Engineer: What is the target?

Analyst: FlgN, or possibly one domain of it, from Planctomycetes bacterium Pan216. The site is a mostly helical surface mixing hydrophobic and polar side chains. Every structure and effect here is computed, with nothing measured in a lab.

Engineer: The target sequence is: MIDRIQQLLENLESLLTELSELQLEKQRALASLDADELVTLSNQEEVLSSELARQSKARDRFAAEQLEETPPLPGAFQRLVRDLPSQTRAMVEDRLARIERLADAVKLKAASNWLLTYRNSQHVDQVLGIIANAANPSHVPGEQASPVASGHGLVLDSTA

The starting design, a 93-residue minibinder, is: DSIVKKLFAAMTLDELLDLLAALKKAKDENIMNPSKFEIIVTLIFHASQAAVKKMDESGDPKYAETVKKARAALAELEKSSKEGGLELSEGNN

Computed backbone of the complex, before any changes:
Amino acid sequence: MIDRIQQLLENLESLLTELSELQLEKQRALASLDADELVTLSNQEEVLSSELARQSKARDRFAAEQLEETPPLPGAFQRLVRDLPSQTRAMVEDRLARIERLADAVKLKAASNWLLTYRNSQHVDQVLGIIANAANPSHVPGEQASPVASGHGLVLDSTA
Amino acid sequence: DSIVKKLFAAMTLDELLDLLAALKKAKDENIMNPSKFEIIVTLIFHASQAAVKKMDESGDPKYAETVKKARAALAELEKSSKEGGLELSEGNN
């Protein structure tokens, strides 16, 4: 039982470490506006996230089976760990604390990358507004909504 | 990968405006996957650069001020993105 618990936690910790490193790679790709790298990293993130979900489910199924819970109740793994001998429980709880810190670090880095992207989107909105104004330099009658928000199609005659 | 970037660079103004509408909707409804948001914003940056380059290459003097303003805004985006990356790196230390 304990060997299986340690393997399940090792798998989770390894995946979260890879996800943490991936978020730093995304931060660098965002800073350099490298779209090709972001696509590559997004595909890798999807693979790692799917594997993390599978390993989390494997942990939960294992705990429910050991506790003979039907249907499985939330927190089965925590209840299984609570029933471990004191020394073994302390080792597992220590590893769980590291996993939680890694997960929080991944979330923080992802949120920071999102905030950077949000700021970049405001600049993109400004650039596209400049270009759109060149295509339709006078205000449209009924201008309470922006040309884009009004559903008006703005077309440059030069499509090249 | 590079195929997607080339497709965005070949987009017409009407297609870019449709993406702006989609981007605004995604921001307003918070329904866009964060990774897709990161990619789309960056691709729109590159498409905007290509559109401004085409506008400049036309030689049409009616676009001269637009090209100047758009280039300044693109340069500010590049500076802001690079500086934002440094700030996040320092905050992670």

What does the first step, I3E, do?

Analyst: It is predicted to be neutral. Neither Ile nor Glu at this position in the binder's first helix keeps a steady hold on the target. The starting design remains the running best.

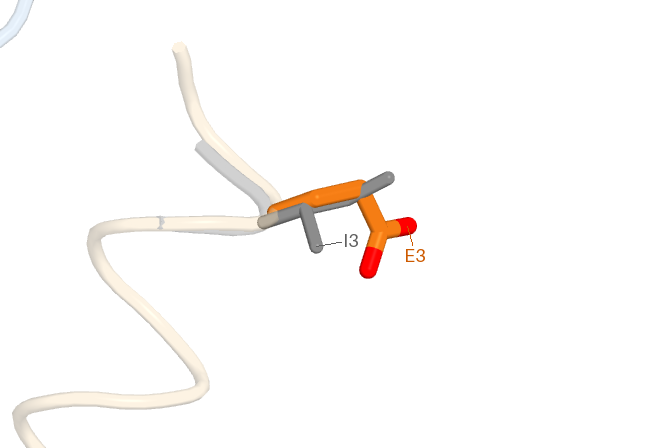
I3E, with the old side chain gray and the new one orange; target residues, blue in these close-ups, are too distant to draw. These views use one predicted model apiece and draw its polar contacts as dashes; the text counts only contacts that most of the models share.

Engineer: And E38K, in the binder's third helix?

Analyst: Predicted binding is improved, and this becomes the running best. Glu38 forms a salt bridge with target Lys26 and rests against target Leu30 and Thr117. Lys38 keeps the Thr117 contact but lies against Lys26, which should repel it. The pose shifts, however, and binder residues 2 to 4 gain contacts at target Ala35 and Asp36, which may outweigh the losses.

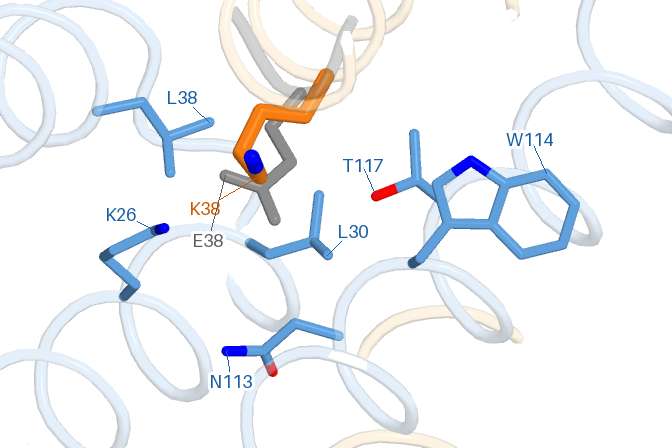
E38K beside target Lys26, Leu30 and Thr117.

Engineer: What about K38L, T42I and S48R?

Analyst: They are predicted to destabilize the complex greatly, leaving no reliable placement for the binder. In the running best, binder Thr42 nestles among target Leu33, Ala35 and Leu38, while binder Ser48 grazes Val127, Leu128 and Ile131. Arg could suit that hydrophobic patch poorly, but no edit is isolated.

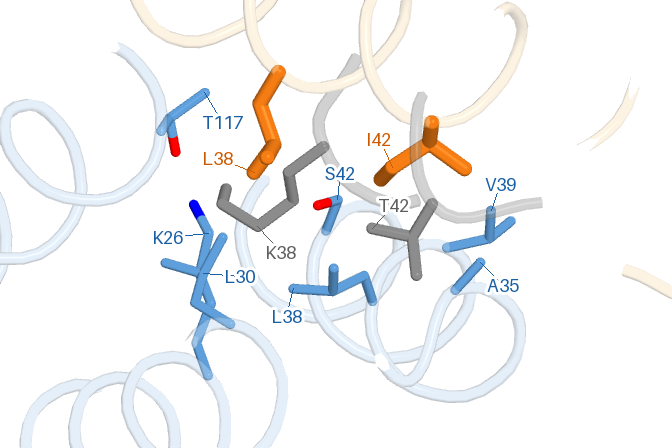
T42I and K38L near target Lys26, Ala35, Leu38 and Thr117.

Engineer: How do I39F, H46F and E87L fare?

Analyst: Predicted binding is sharply reduced, and the binder's position becomes uncertain. Binder Ile39 sits against target Leu38 and Val39, where a ring may not fit. Phe also cannot reproduce binder His46's hydrogen bond to the target Leu33 backbone. Binder Glu87 only brushes target Arg119.

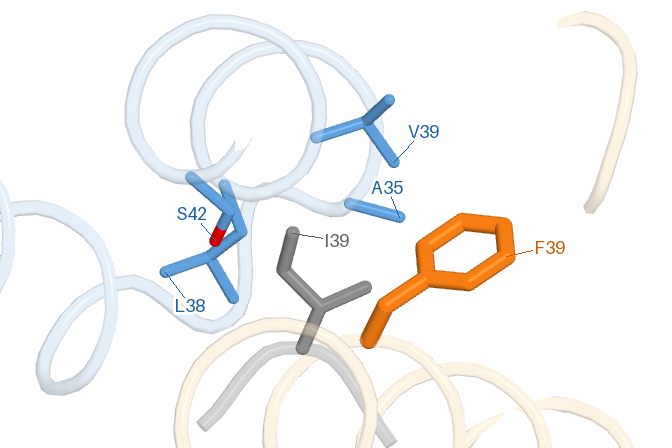
I39F near target Leu38 and Val39.

Engineer: Next come K27M, S80H and G84Q.

Analyst: The set is predicted to be strongly deleterious, with no trustworthy arrangement of the chains. It removes binder Lys27, which pairs with target Asp125, and binder Ser80, which hydrogen-bonds to target Arg119 and His123. It also enlarges binder Gly84, beside target Leu116 and Arg119. Any of these could matter.

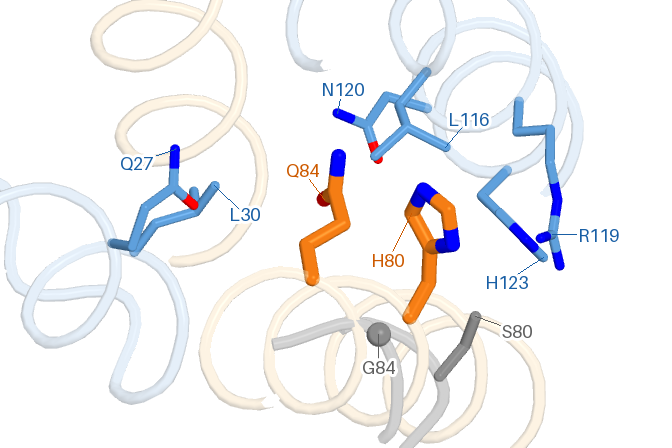
S80H and G84Q near target Leu116, Arg119 and His123.

Engineer: And G84S alone?

Analyst: It is predicted to destabilize the complex severely, and the binder again lacks a dependable placement. Gly84, in the binder's fourth helix, makes only glancing contact with target Leu116 and Arg119. I infer that even a small side chain obstructs the approach or alters the backbone, which could also account for the set containing G84Q.

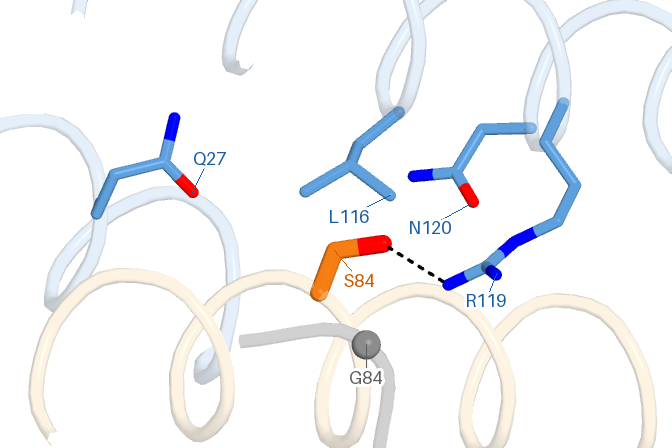
G84S near target Gln27, Leu116 and Arg119.

Engineer: What happens with Y63E, L74I and S81R?

Analyst: Predicted binding is greatly reduced, with the docking unresolved. Binder Tyr63 and Leu74 cover target Ala134 and Val127, respectively. Binder Ser81 hydrogen-bonds to target Asn120 and the backbone of Leu30 and Ala31. Arg may be too long for that niche, though the other edits could contribute.

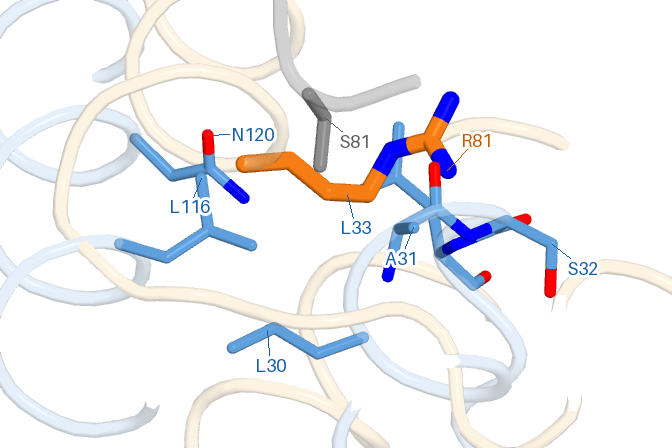
S81R, laid onto the earlier design's pose, near target Leu30, Ala31 and Asn120.

Engineer: How about L43A, A73F and E83H?

Analyst: They are predicted to be highly deleterious, and no credible binding mode emerges. Binder Leu43 only skims target Ala35, as Ala73 does target Val127 and Ile130, and Glu83 target Arg119. Such light contacts explain little, although Phe73 might crowd the target helix.

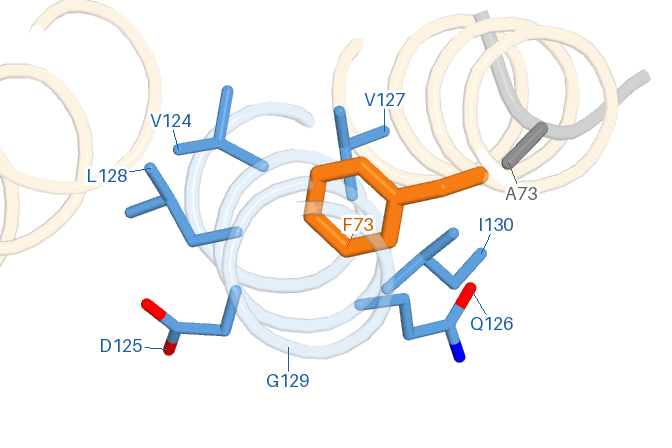
A73F, laid onto the earlier design's pose, near target Val127 and Ile130.

Engineer: And L17F, S80Y and E83M?

Analyst: Predicted binding falls steeply, and the complex is poorly defined. Binder Leu17 touches target Ala135, and Glu83 lies at the edge of target Arg119. As with S80H, a ring replaces the small binder serine bonded to target Arg119 and His123. That suggests limited room, but neither Ser80 edit appears alone.

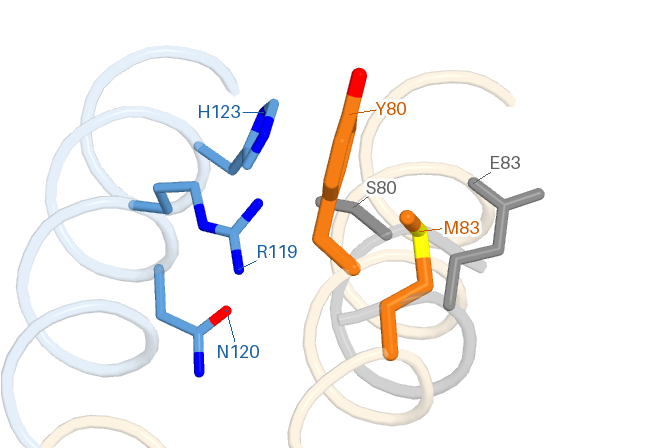
S80Y and E83M near target Arg119, Asn120 and His123.

Engineer: What of I31L, S48L and N93D?

Analyst: They are predicted to destabilize the complex badly, leaving its geometry in doubt. Binder Ile31, in a loop, grazes target Trp114, and the terminal Asn93 has no lasting contact. Leu48 would match the hydrophobic character of target Val127, Leu128 and Ile131, so size may be the difficulty, as it may be for Arg48.

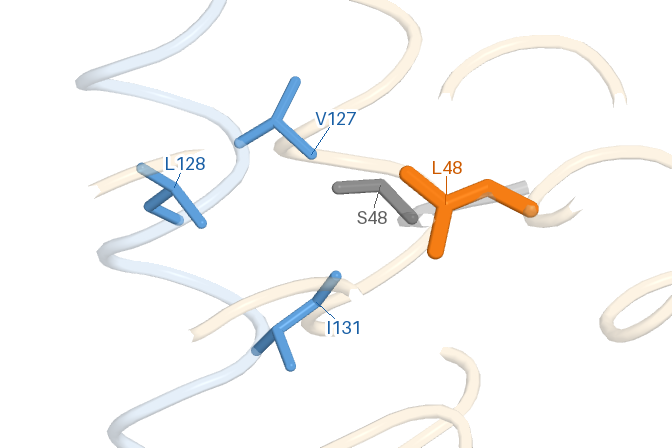
S48L, laid onto the earlier design's pose, near target Val127, Leu128 and Ile131.

Engineer: Then L20T, I31L and L88H?

Analyst: Predicted binding is essentially unchanged, so the running best still carries only E38K. Binder Thr20 keeps target Leu128 but loses Ile131. Binder His88 gives up the leucine's contacts with target Gln27, Ser112 and Leu116, so these seem dispensable here. Binder Leu31 still brushes target Trp114, and its tolerance points suspicion toward S48L in the previous step.

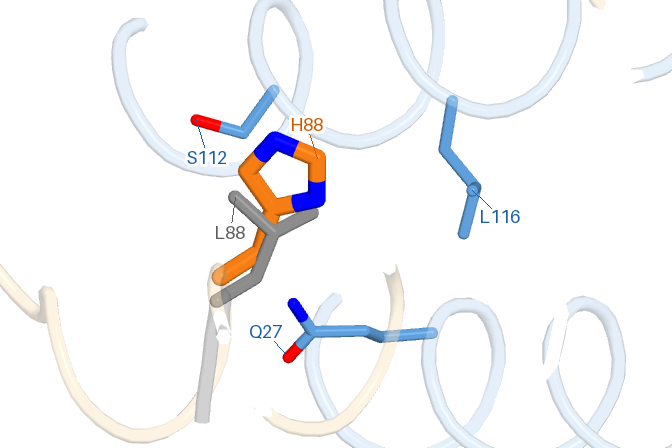
L88H near target Gln27, Ser112 and Leu116.

Engineer: What do K69E, L86E and G91N do?

Analyst: They are predicted to be beneficial, and all join E38K in the running best. In the binder's fourth helix, Glu69 leans on target Ile130 just as Lys did, while positions 86 and 91 have no steady target contact before or after. The contacts do not explain the gain.

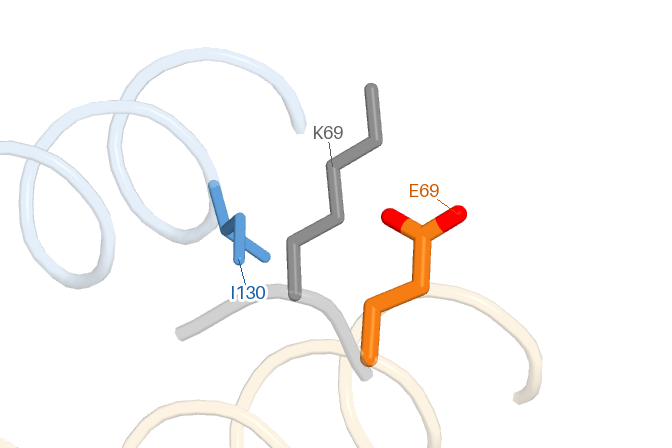
K69E beside target Ile130.

Engineer: And A73V, L74D and L77I?

Analyst: Predicted binding is much reduced. Binder Val73 gains contact with target His123, Gln126 and Val127, and Ile77 retains target Leu33, His123 and Val124. But Asp74 hardly reaches target Val127, which the leucine covers, and binder Ser81 loses its hydrogen bond to the target Leu30 backbone. A charge beside a hydrophobic patch, or branched residues that suit helices poorly, could be responsible.

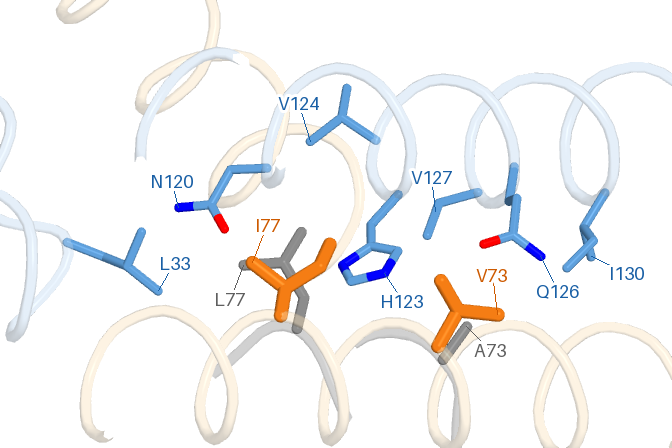
L77I and A73V near target Leu33, His123, Val124 and Val127.

Engineer: What about reverting with K38E?

Analyst: It is predicted to be deleterious, so Lys38 stays. Binder Glu38 regains the salt bridge with target Lys26 and contact with Leu30. Meanwhile, binder Ile3 loses its backbone hydrogen bond to target Asp36, and the second helix rearranges its contacts with target Leu128 and Ile131. Those distant changes may cost more than the charge pair supplies.

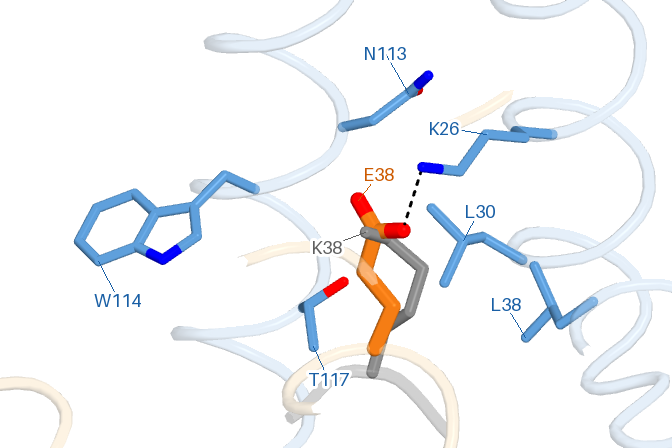
K38E beside target Lys26, Leu30 and Thr117.

Engineer: And V4I, K38Q and F45Y?

Analyst: Predicted binding is reduced. Binder Gln38 replaces the like-charge pairing with a hydrogen bond to target Lys26, and Tyr45 keeps the phenylalanine's contact with target Leu33. But the pose moves, binder Ile4 lacks the valine's grip on target Ala35 and Asp36, and Ile3 loses its bond to Asp36. Releasing the binder's N-terminus may again be the cost.

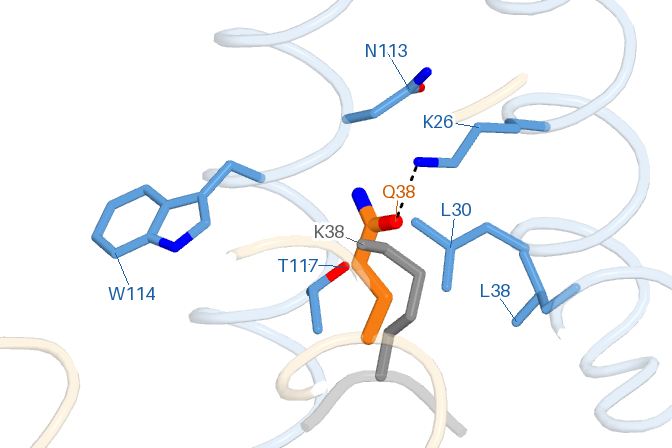
K38Q beside target Lys26, Leu30 and Thr117.

Engineer: How do I3E, K27M and K38E fare?

Analyst: They are predicted to stabilize the complex, and all enter the running best. Binder Glu38 pairs with target Lys26, this time with Glu3 preserving the backbone bond to target Asp36. Binder Met27 gives up the lysine's salt bridge with target Asp125 but lies across Ser121 and Val124. Binder Ile31 gains a backbone hydrogen bond to target Trp114. Since K38E alone is unfavorable, I3E, K27M or both apparently change what suits position 38.

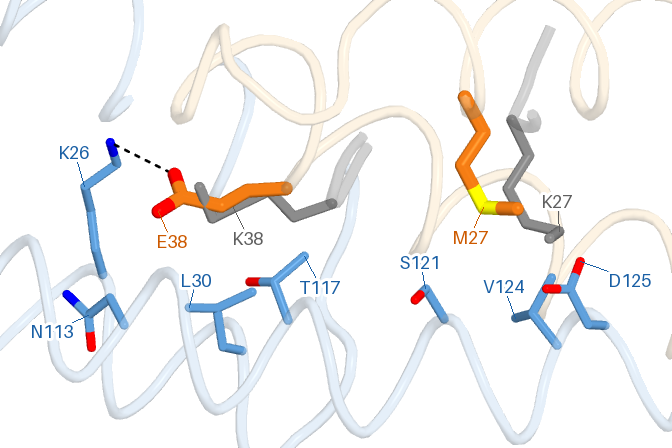
K38E and K27M near target Lys26, Ser121, Val124 and Asp125.

Engineer: And F37M, E38K and E83L?

Analyst: The set is predicted to be severely deleterious and is dropped. Binder Phe37 spans target Trp114, Thr117, Tyr118 and Ser121, whereas Met merely grazes Thr117 and Ser121. Binder Lys38 faces target Lys26 again, Leu83 loses the faint contact with target Arg119, and Val4 lets go of target Ala35 and Asp36. Losing the aromatic packing is a plausible cause, though it is not isolated.

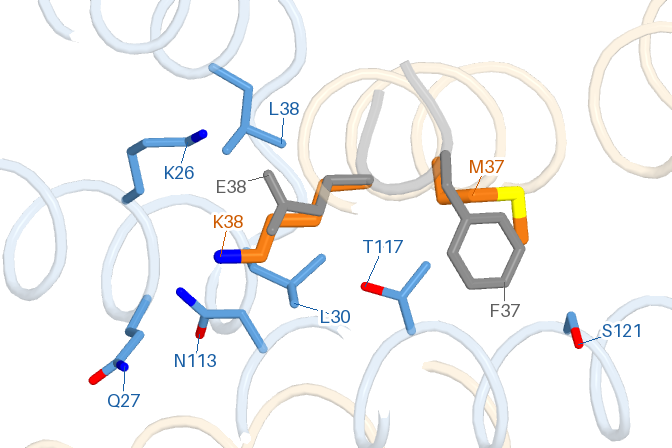
E38K and F37M near target Lys26, Thr117 and Ser121.

Engineer: Which design is best overall?

Analyst: The one carrying I3E, K27M, K69E, L86E and G91N, with the original Glu38 restored. Its predicted binding is far better than the start's, and its modelled interface is confident.

Its sequence is: DSEVKKLFAAMTLDELLDLLAALKKAMDENIMNPSKFEIIVTLIFHASQAAVKKMDESGDPKYAETVKEARAALAELEKSSKEGGEELSENNN

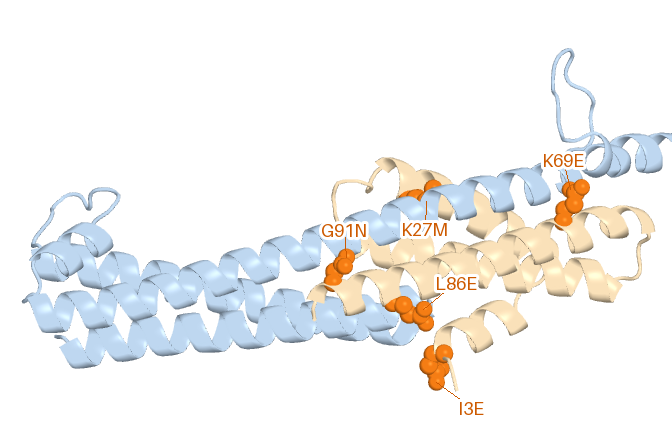
The final complex, with the target pale blue, the binder pale orange and side chains that differ from the start as orange spheres.

Engineer: So what does this target want from a binder?

Analyst: The predictions favor hydrophobic cover from the binder's third and fourth helices: aromatic Phe37 against target Trp114 and Tyr118, Ile39 against Leu38 and Val39, Leu74 against Val127, and Leu77 against Leu33 and Val124. They favor small polar Ser80 and Ser81 for hydrogen bonds around target Arg119, Asn120 and His123, and His46 for the target Leu33 backbone. Most of these preferences rest on grouped edits.

At binder position 38, they favor Glu opposite target Lys26 when Glu3 and Met27 accompany it, and Lys in the backgrounds without them. An N-terminus resting on target Asp36 accompanies the gains at that position.

The clearest thing to avoid is replacing binder Gly84. More tentatively, the predictions disfavor bulk at binder positions 48, 73, 80 and 81, a charge at 74, and removal of the ring at 37.